# A nanobody interface on a Bacillaceae gamma-glutamylcyclotransferase family protein

A methionine in a loop is the landmark of this site on the target, a gamma-glutamylcyclotransferase family protein from Bacillaceae. The starting binder, a nanobody (VHH) of 117 residues, gathers both framework and CDR side chains around it. All structures and outcomes here are computed: a prediction of the interface, rather than an experiment, settles each verdict.

Target sequence: MDKVHRKFFIAYGSLMNVDKMVQVCPESYVFGWGSIQDFELEGRALENLKSSAGCNVPVVLYSITAEDEIELASFFDLEVYRKVELNVILTDVNDMVAPYSADYYREGIKGLVYIMKHGKMVNRSPRLLVILLNFLL

Starting nanobody: QVQLQESGGGLVEAGGSLRLSCLGSGLTSKFNQVGWFRQAPGKEREFVASILSGSGSANYADSVKGRFTISRDNAKNTVYLQMSSLKPEDTAVYYCAGLIIGRQKVWGQGTQVTVSS

Residues are numbered sequentially along each chain, not by an antibody scheme. In the starting model, binder Gln33, Phe37, Phe47 and Ser50 surround target Met96, while binder Lys105 forms a salt bridge with target Asp95. The CDRs also reach a target helix at Val18, the stretch from Pro26 to Tyr29, and a strand at Trp33.

Each round applies one or more swaps to the reference, the best design so far, and is judged against it.

## The helix edge

Round 1 makes Gly54Arg in CDR2, where the glycine only grazes target Val22 and Pro26. Predicted affinity rises, and the variant becomes the reference. The arginine lies against target Val22 and Gln23, so the gain probably comes from a long side chain covering surface that glycine can hardly reach.

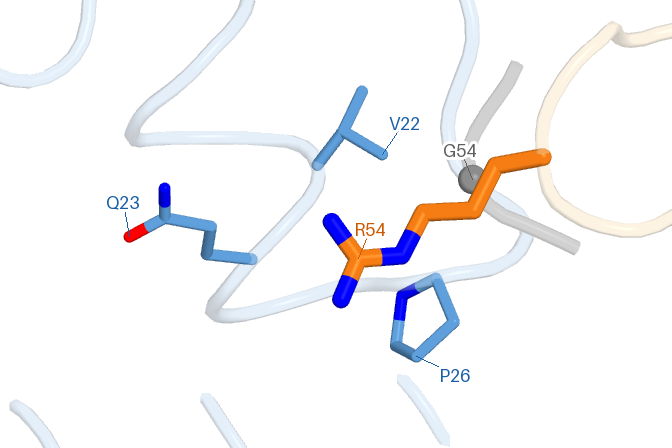
Gly54Arg beside target Val22, Gln23 and Pro26, with the old side chain in gray, the new one in orange and target residues in blue. Dashes in these pictures mark polar contacts in a single prediction; some don't hold up in repeat predictions, and the text doesn't count them.

In round 2, Ile101Val shortens a CDR3 side chain that brushes target Val18 and Asp19. The swap is predicted to be neutral and is not kept. Valine retains only a faint contact with target Asp19, which suggests that the missing methyl group contributes little.

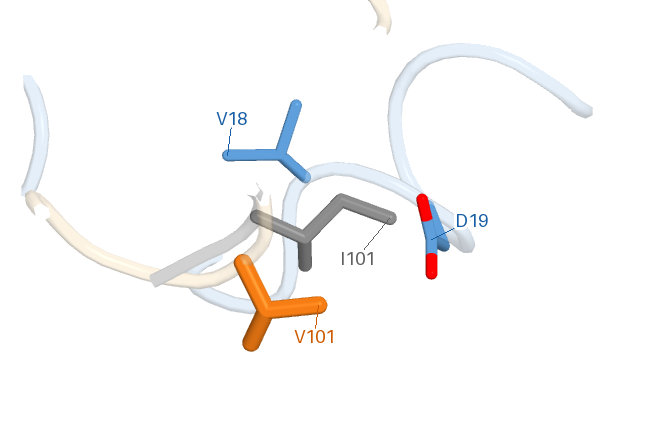
Ile101Val with target Val18 and Asp19.

## CDR1, from the methionine to the valines

Round 3 introduces Gly35Ser at a CDR1 glycine just within reach of target Met96. The modelled interface deteriorates sharply, and the glycine stays. The variant cannot be placed reliably on the target, so there are no new contacts to read. One possibility is that even serine intrudes on the space the methionine needs.

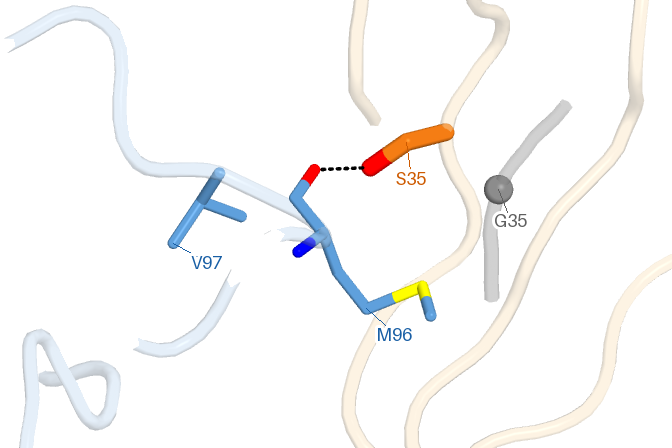
Gly35Ser with target Met96 and Val97.

Round 4 tests Asn32Tyr, replacing an asparagine that rests on target Val18. This variant is expected to be a much stronger binder and takes over as the reference. The tyrosine spans target Val18 and Val30, and binder Leu99 now meets target Met96. An aromatic ring plausibly suits these nonpolar valines better than a small polar amide does.

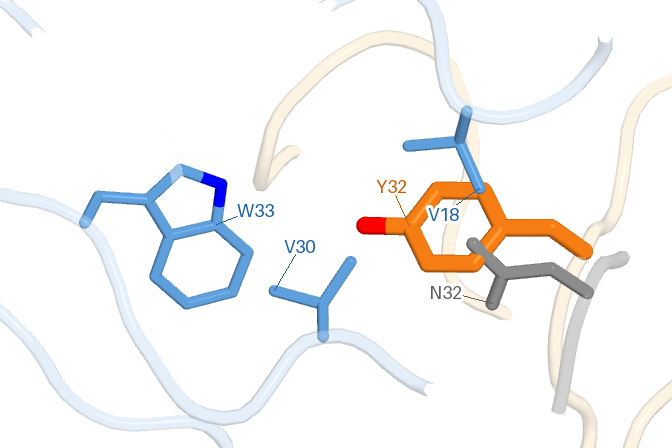
Asn32Tyr with target Val18, Val30 and Trp33.

## The methionine loop and the Tyr29 strand

The swap in round 5 is Asn59Ile, at a CDR2 asparagine that hydrogen-bonds to the backbone of target Met96. Predicted affinity is about the same, and the reference stands. Isoleucine cannot make that bond but leans on target Tyr29 and Val97, apparently an even trade of a polar contact for nonpolar packing.

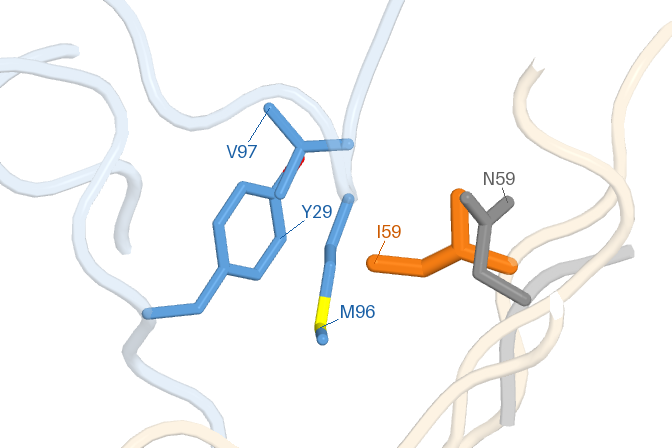
Asn59Ile with target Tyr29, Met96 and Val97.

Round 6 combines Gln33Val/Ser57Ala/Gly98Leu/Gly102Asp. Binder Gln33 hydrogen-bonds to target Asn94 and lies against Met96, while binder Ser57 hydrogen-bonds to target Glu27. The glycines at 98 and 102 skim target Met96 and Trp33, respectively. The set is predicted to be strongly deleterious and is dropped. No dependable binding arrangement emerges. Losing hydrogen-bonding groups and adding bulk near the methionine could both matter, but no single swap can be blamed.

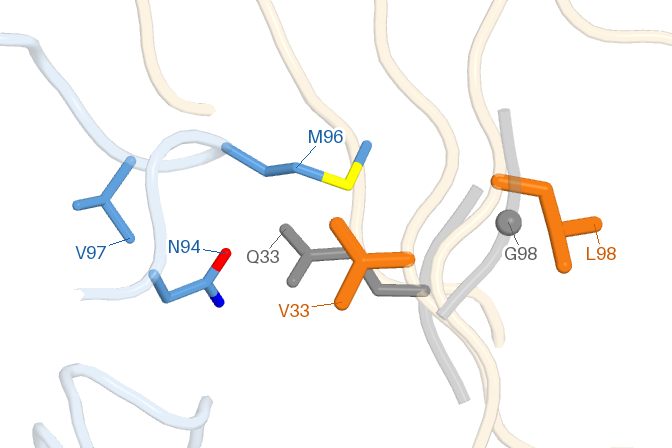
Gln33Val and Gly98Leu with target Asn94, Met96 and Val97.

Leu52Ile, in round 7, alters a CDR2 leucine that sits against target Tyr29. Predicted affinity decreases, so leucine is retained. Isoleucine meets the same tyrosine, and the contacts do not explain the loss. Branching closer to the backbone may fit this spot less well.

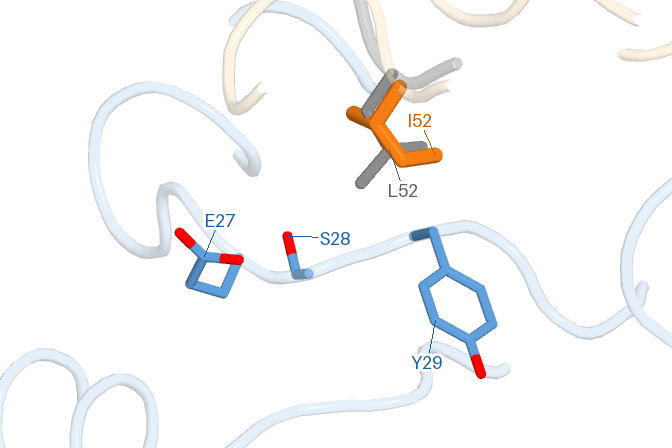
Leu52Ile with target Glu27, Ser28 and Tyr29.

## CDR3 and the surface around target Trp33

Round 8 makes Arg103Phe. The arginine lies along target Trp33 and hydrogen-bonds to target Thr91. The result is expected to be a weaker binder and is set aside. Phenylalanine reaches a broad nonpolar patch of target Val18, Val30, Trp33 and Val60, so wider contact is no guarantee of a gain. The rigid ring may fit too awkwardly to repay the lost hydrogen bond.

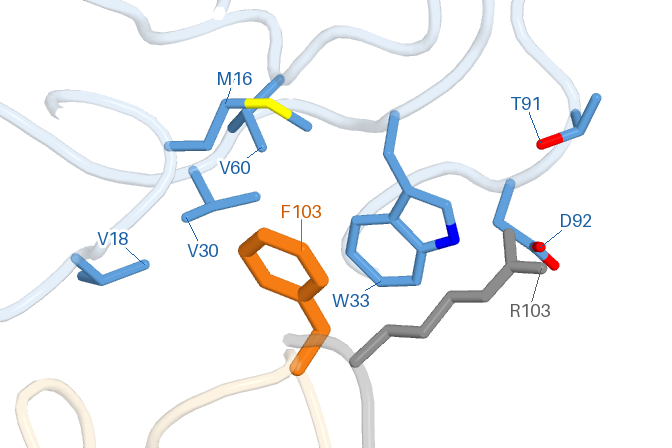
Arg103Phe with target residues including Val18, Val30, Trp33, Val60 and Thr91.

In round 9, Leu99Gln puts an amide in place of a leucine that contacts target Met96. The modelled interface deteriorates, and the reference is unchanged. Glutamine makes only glancing contact with target Trp33, Asn94 and Met96, although binder Lys105 now touches the methionine. A polar side chain is probably a poor substitute in these largely hydrophobic surroundings.

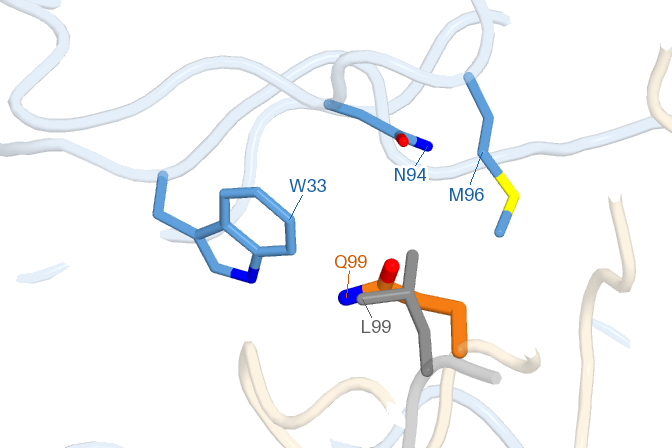
Leu99Gln with target Trp33, Asn94 and Met96.

Round 10 brings Ser53Ile/Ala58Thr/Ile101Leu/Arg103Leu. In the current reference, Ser53 and Ala58 of CDR2 and Ile101 of CDR3 have no persistent contact with the target, while Arg103 engages target Trp33 and Thr91. Predicted affinity increases, and all four swaps are carried forward.

Binder Leu101 settles on target Val18 and Asp19, and binder Leu103 covers target Val18, Val30, Trp33 and Val60. The new residues at 53 and 58 still lack a steady partner. Elsewhere, binder Tyr32 gains a hydrogen bond to the backbone of target Val30, binder Arg54 forms a salt bridge with target Asp19, and binder Lys105 meets target Met96. The bond from binder Ser57 to target Glu27 is lost. Leucine at 103 reaches the same patch as phenylalanine and may fit it more comfortably, but its share of the gain cannot be separated from the others.

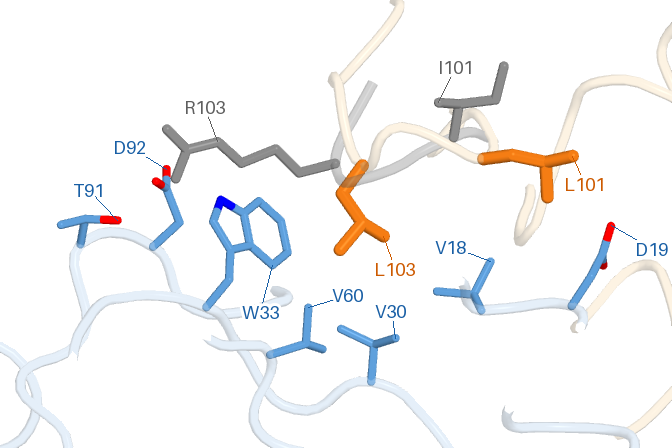
Arg103Leu and Ile101Leu with target residues including Val18, Asp19, Val30, Trp33 and Val60.

Round 11 tries Ile100Thr at a CDR3 position with no lasting hold on the target. The swap is predicted to be beneficial and joins the reference. Threonine makes no stable contact either. Binder Leu103 lets go of target Val18 and Val60, and binder Lys105 leaves target Met96, so the contacts do not account for the gain. A more polar residue may simply suit the exposure or shape of the loop.

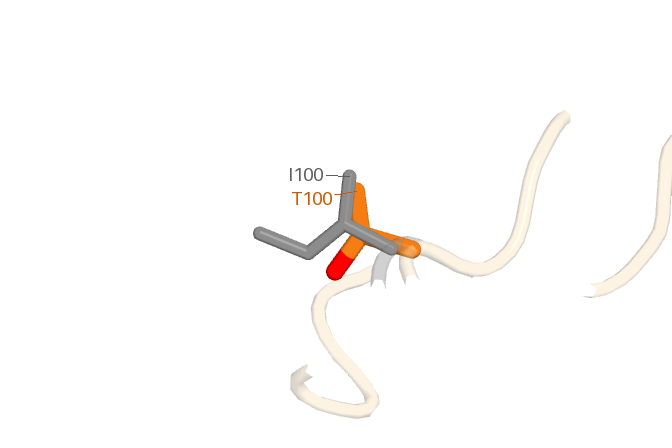
Ile100Thr, with no target residue near enough to be drawn.

## Around target Met96 and Asp19

Gly98Tyr, in round 12, places a ring at the start of CDR3, where glycine lightly touches target Met96. Predicted affinity falls, and the swap is discarded. Despite its size, tyrosine engages the methionine no more closely. Binder Leu99 loses target Trp33, while binder Leu52 and Leu103 pick up target Tyr29 and Val18, respectively. The added bulk seems to shift CDR3 without providing a useful contact of its own.

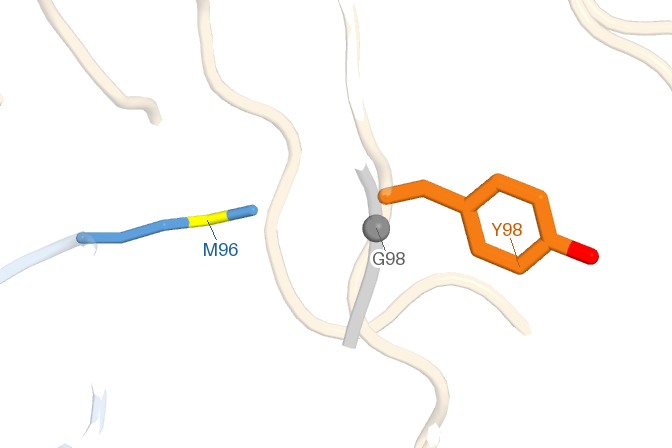
Gly98Tyr with target Met96.

Round 13 makes Arg54Lys at the CDR2 arginine now paired with target Asp19. The modelled interface holds about level, and arginine remains in the reference. Lysine forms the same salt bridge, suggesting that a positive charge on a long side chain is enough at this stage.

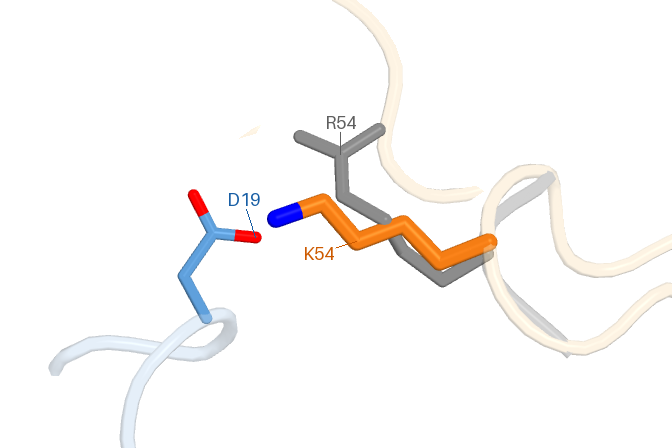
Arg54Lys with target Asp19.

Round 14 combines Tyr32Phe/Ser50Tyr/Arg54Asn/Gly98Met. Binder Tyr32 covers target Val18 and Val30 and hydrogen-bonds to the latter's backbone, and binder Arg54 pairs with target Asp19. Binder Ser50 rests against target Met96, which binder Gly98 only brushes. This variant is expected to be a much weaker binder and is not adopted.

Binder Phe32 shifts to target Val18, Asp19 and Val22, without the backbone bond. Binder Tyr50 meets target Val97, binder Asn54 touches target Val22 with no salt bridge, and binder Met98 hardly engages the target. Binder Gln33, Phe47 and Asn59 all lose their contacts with target Met96. New contacts from binder Leu52, Ser57 and Ala97 to target Tyr29, Glu27 and Met96, respectively, do not compensate. Disruption around the methionine and the lost polar bonds are likely causes, though the swaps cannot be weighed individually.

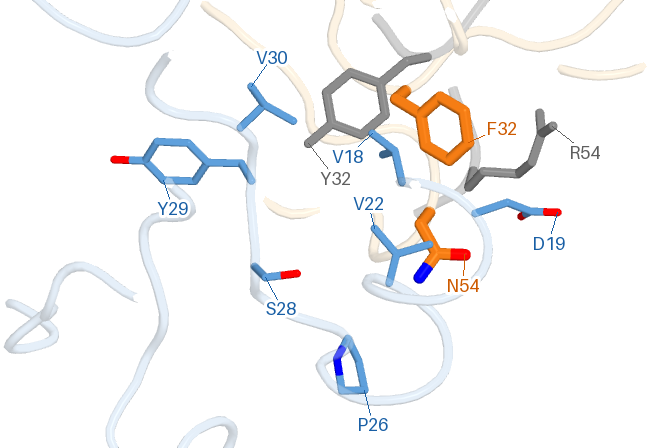
Tyr32Phe and Arg54Asn with target residues including Val18, Asp19, Val22 and Val30.

In round 15, Gly98Lys gives a long, charged side chain to the CDR3 glycine at the fringe of target Met96. Predicted affinity falls steeply, leaving the reference as it is. Lysine only grazes the methionine and, as with tyrosine, binder Leu99 loses target Trp33 while binder Leu52 gains target Tyr29. The shared pattern points to crowding, perhaps made worse here by a charge in nonpolar surroundings.

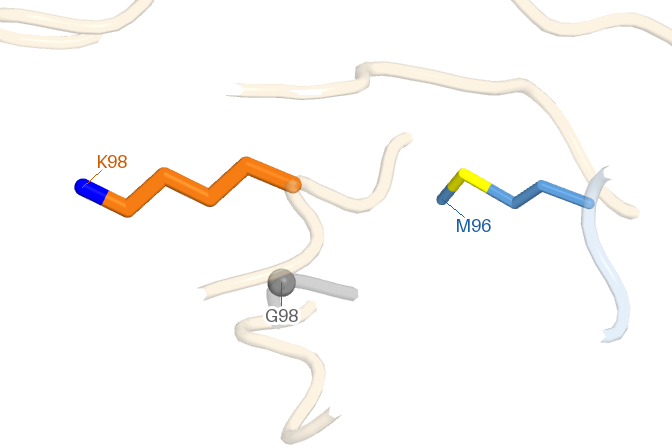
Gly98Lys with target Met96.

Round 16 tests Gln33Asn, shortening the CDR1 amide that hydrogen-bonds to target Asn94 and lies against Met96. The swap is predicted to be deleterious, and glutamine stays. Asparagine keeps the methionine contact but loses the hydrogen bond, while binder Leu99 moves against target Asn94. The shorter side chain probably cannot reach its polar partner.

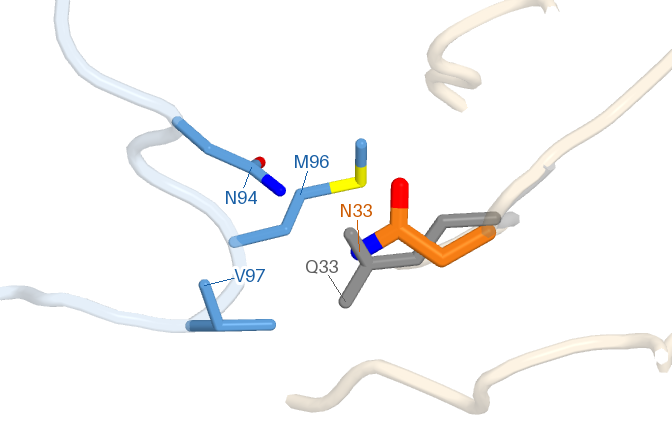
Gln33Asn with target Asn94, Met96 and Val97.

## The whole interface

The best design is the reference from round 11, which carries Asn32Tyr/Ser53Ile/Gly54Arg/Ala58Thr/Ile100Thr/Ile101Leu/Arg103Leu. It is expected to be a much stronger binder than the starting nanobody, and its interface is modelled with confidence.

Final nanobody: QVQLQESGGGLVEAGGSLRLSCLGSGLTSKFYQVGWFRQAPGKEREFVASILIRSGSTNYADSVKGRFTISRDNAKNTVYLQMSSLKPEDTAVYYCAGLTLGLQKVWGQGTQVTVSS

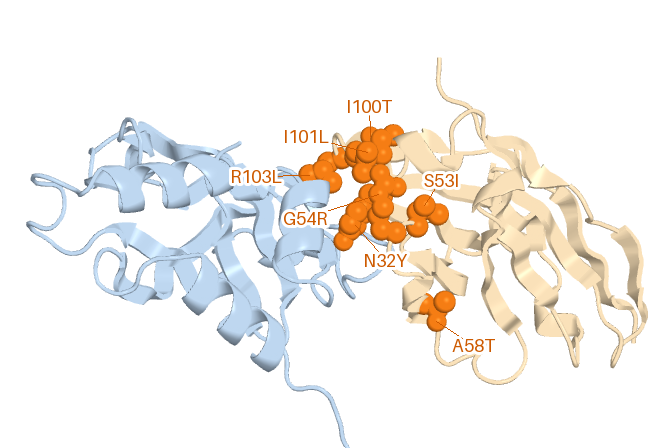
The final complex, with the target in pale blue, the binder in pale orange and side chains that differ from the start as orange spheres.

The predictions favor a binder that encloses target Met96 without crowding it. Binder Phe37, Phe47 and Ser50 line that pocket, and a full-length Gln33 also reaches target Asn94. Binder Lys105 pairs with target Asp95, and binder Asn59 holds the loop's backbone, although isoleucine does about as well there.

Across target Val18, Val30 and Trp33, the models prefer hydrophobic cover. Tyrosine at binder position 32 gives the clearest predicted gain, and leucine outperforms glutamine at 99. Leucines at 101 and 103 are supported only as part of a group of swaps. A long, positive side chain at 54 suits target Asp19, and threonine is favored over isoleucine at 100 for reasons the contacts leave open.

The predictions argue against serine in place of binder Gly35, bulky or charged residues in place of Gly98, a shorter amide at 33, isoleucine at 52, and phenylalanine as a lone swap at 103.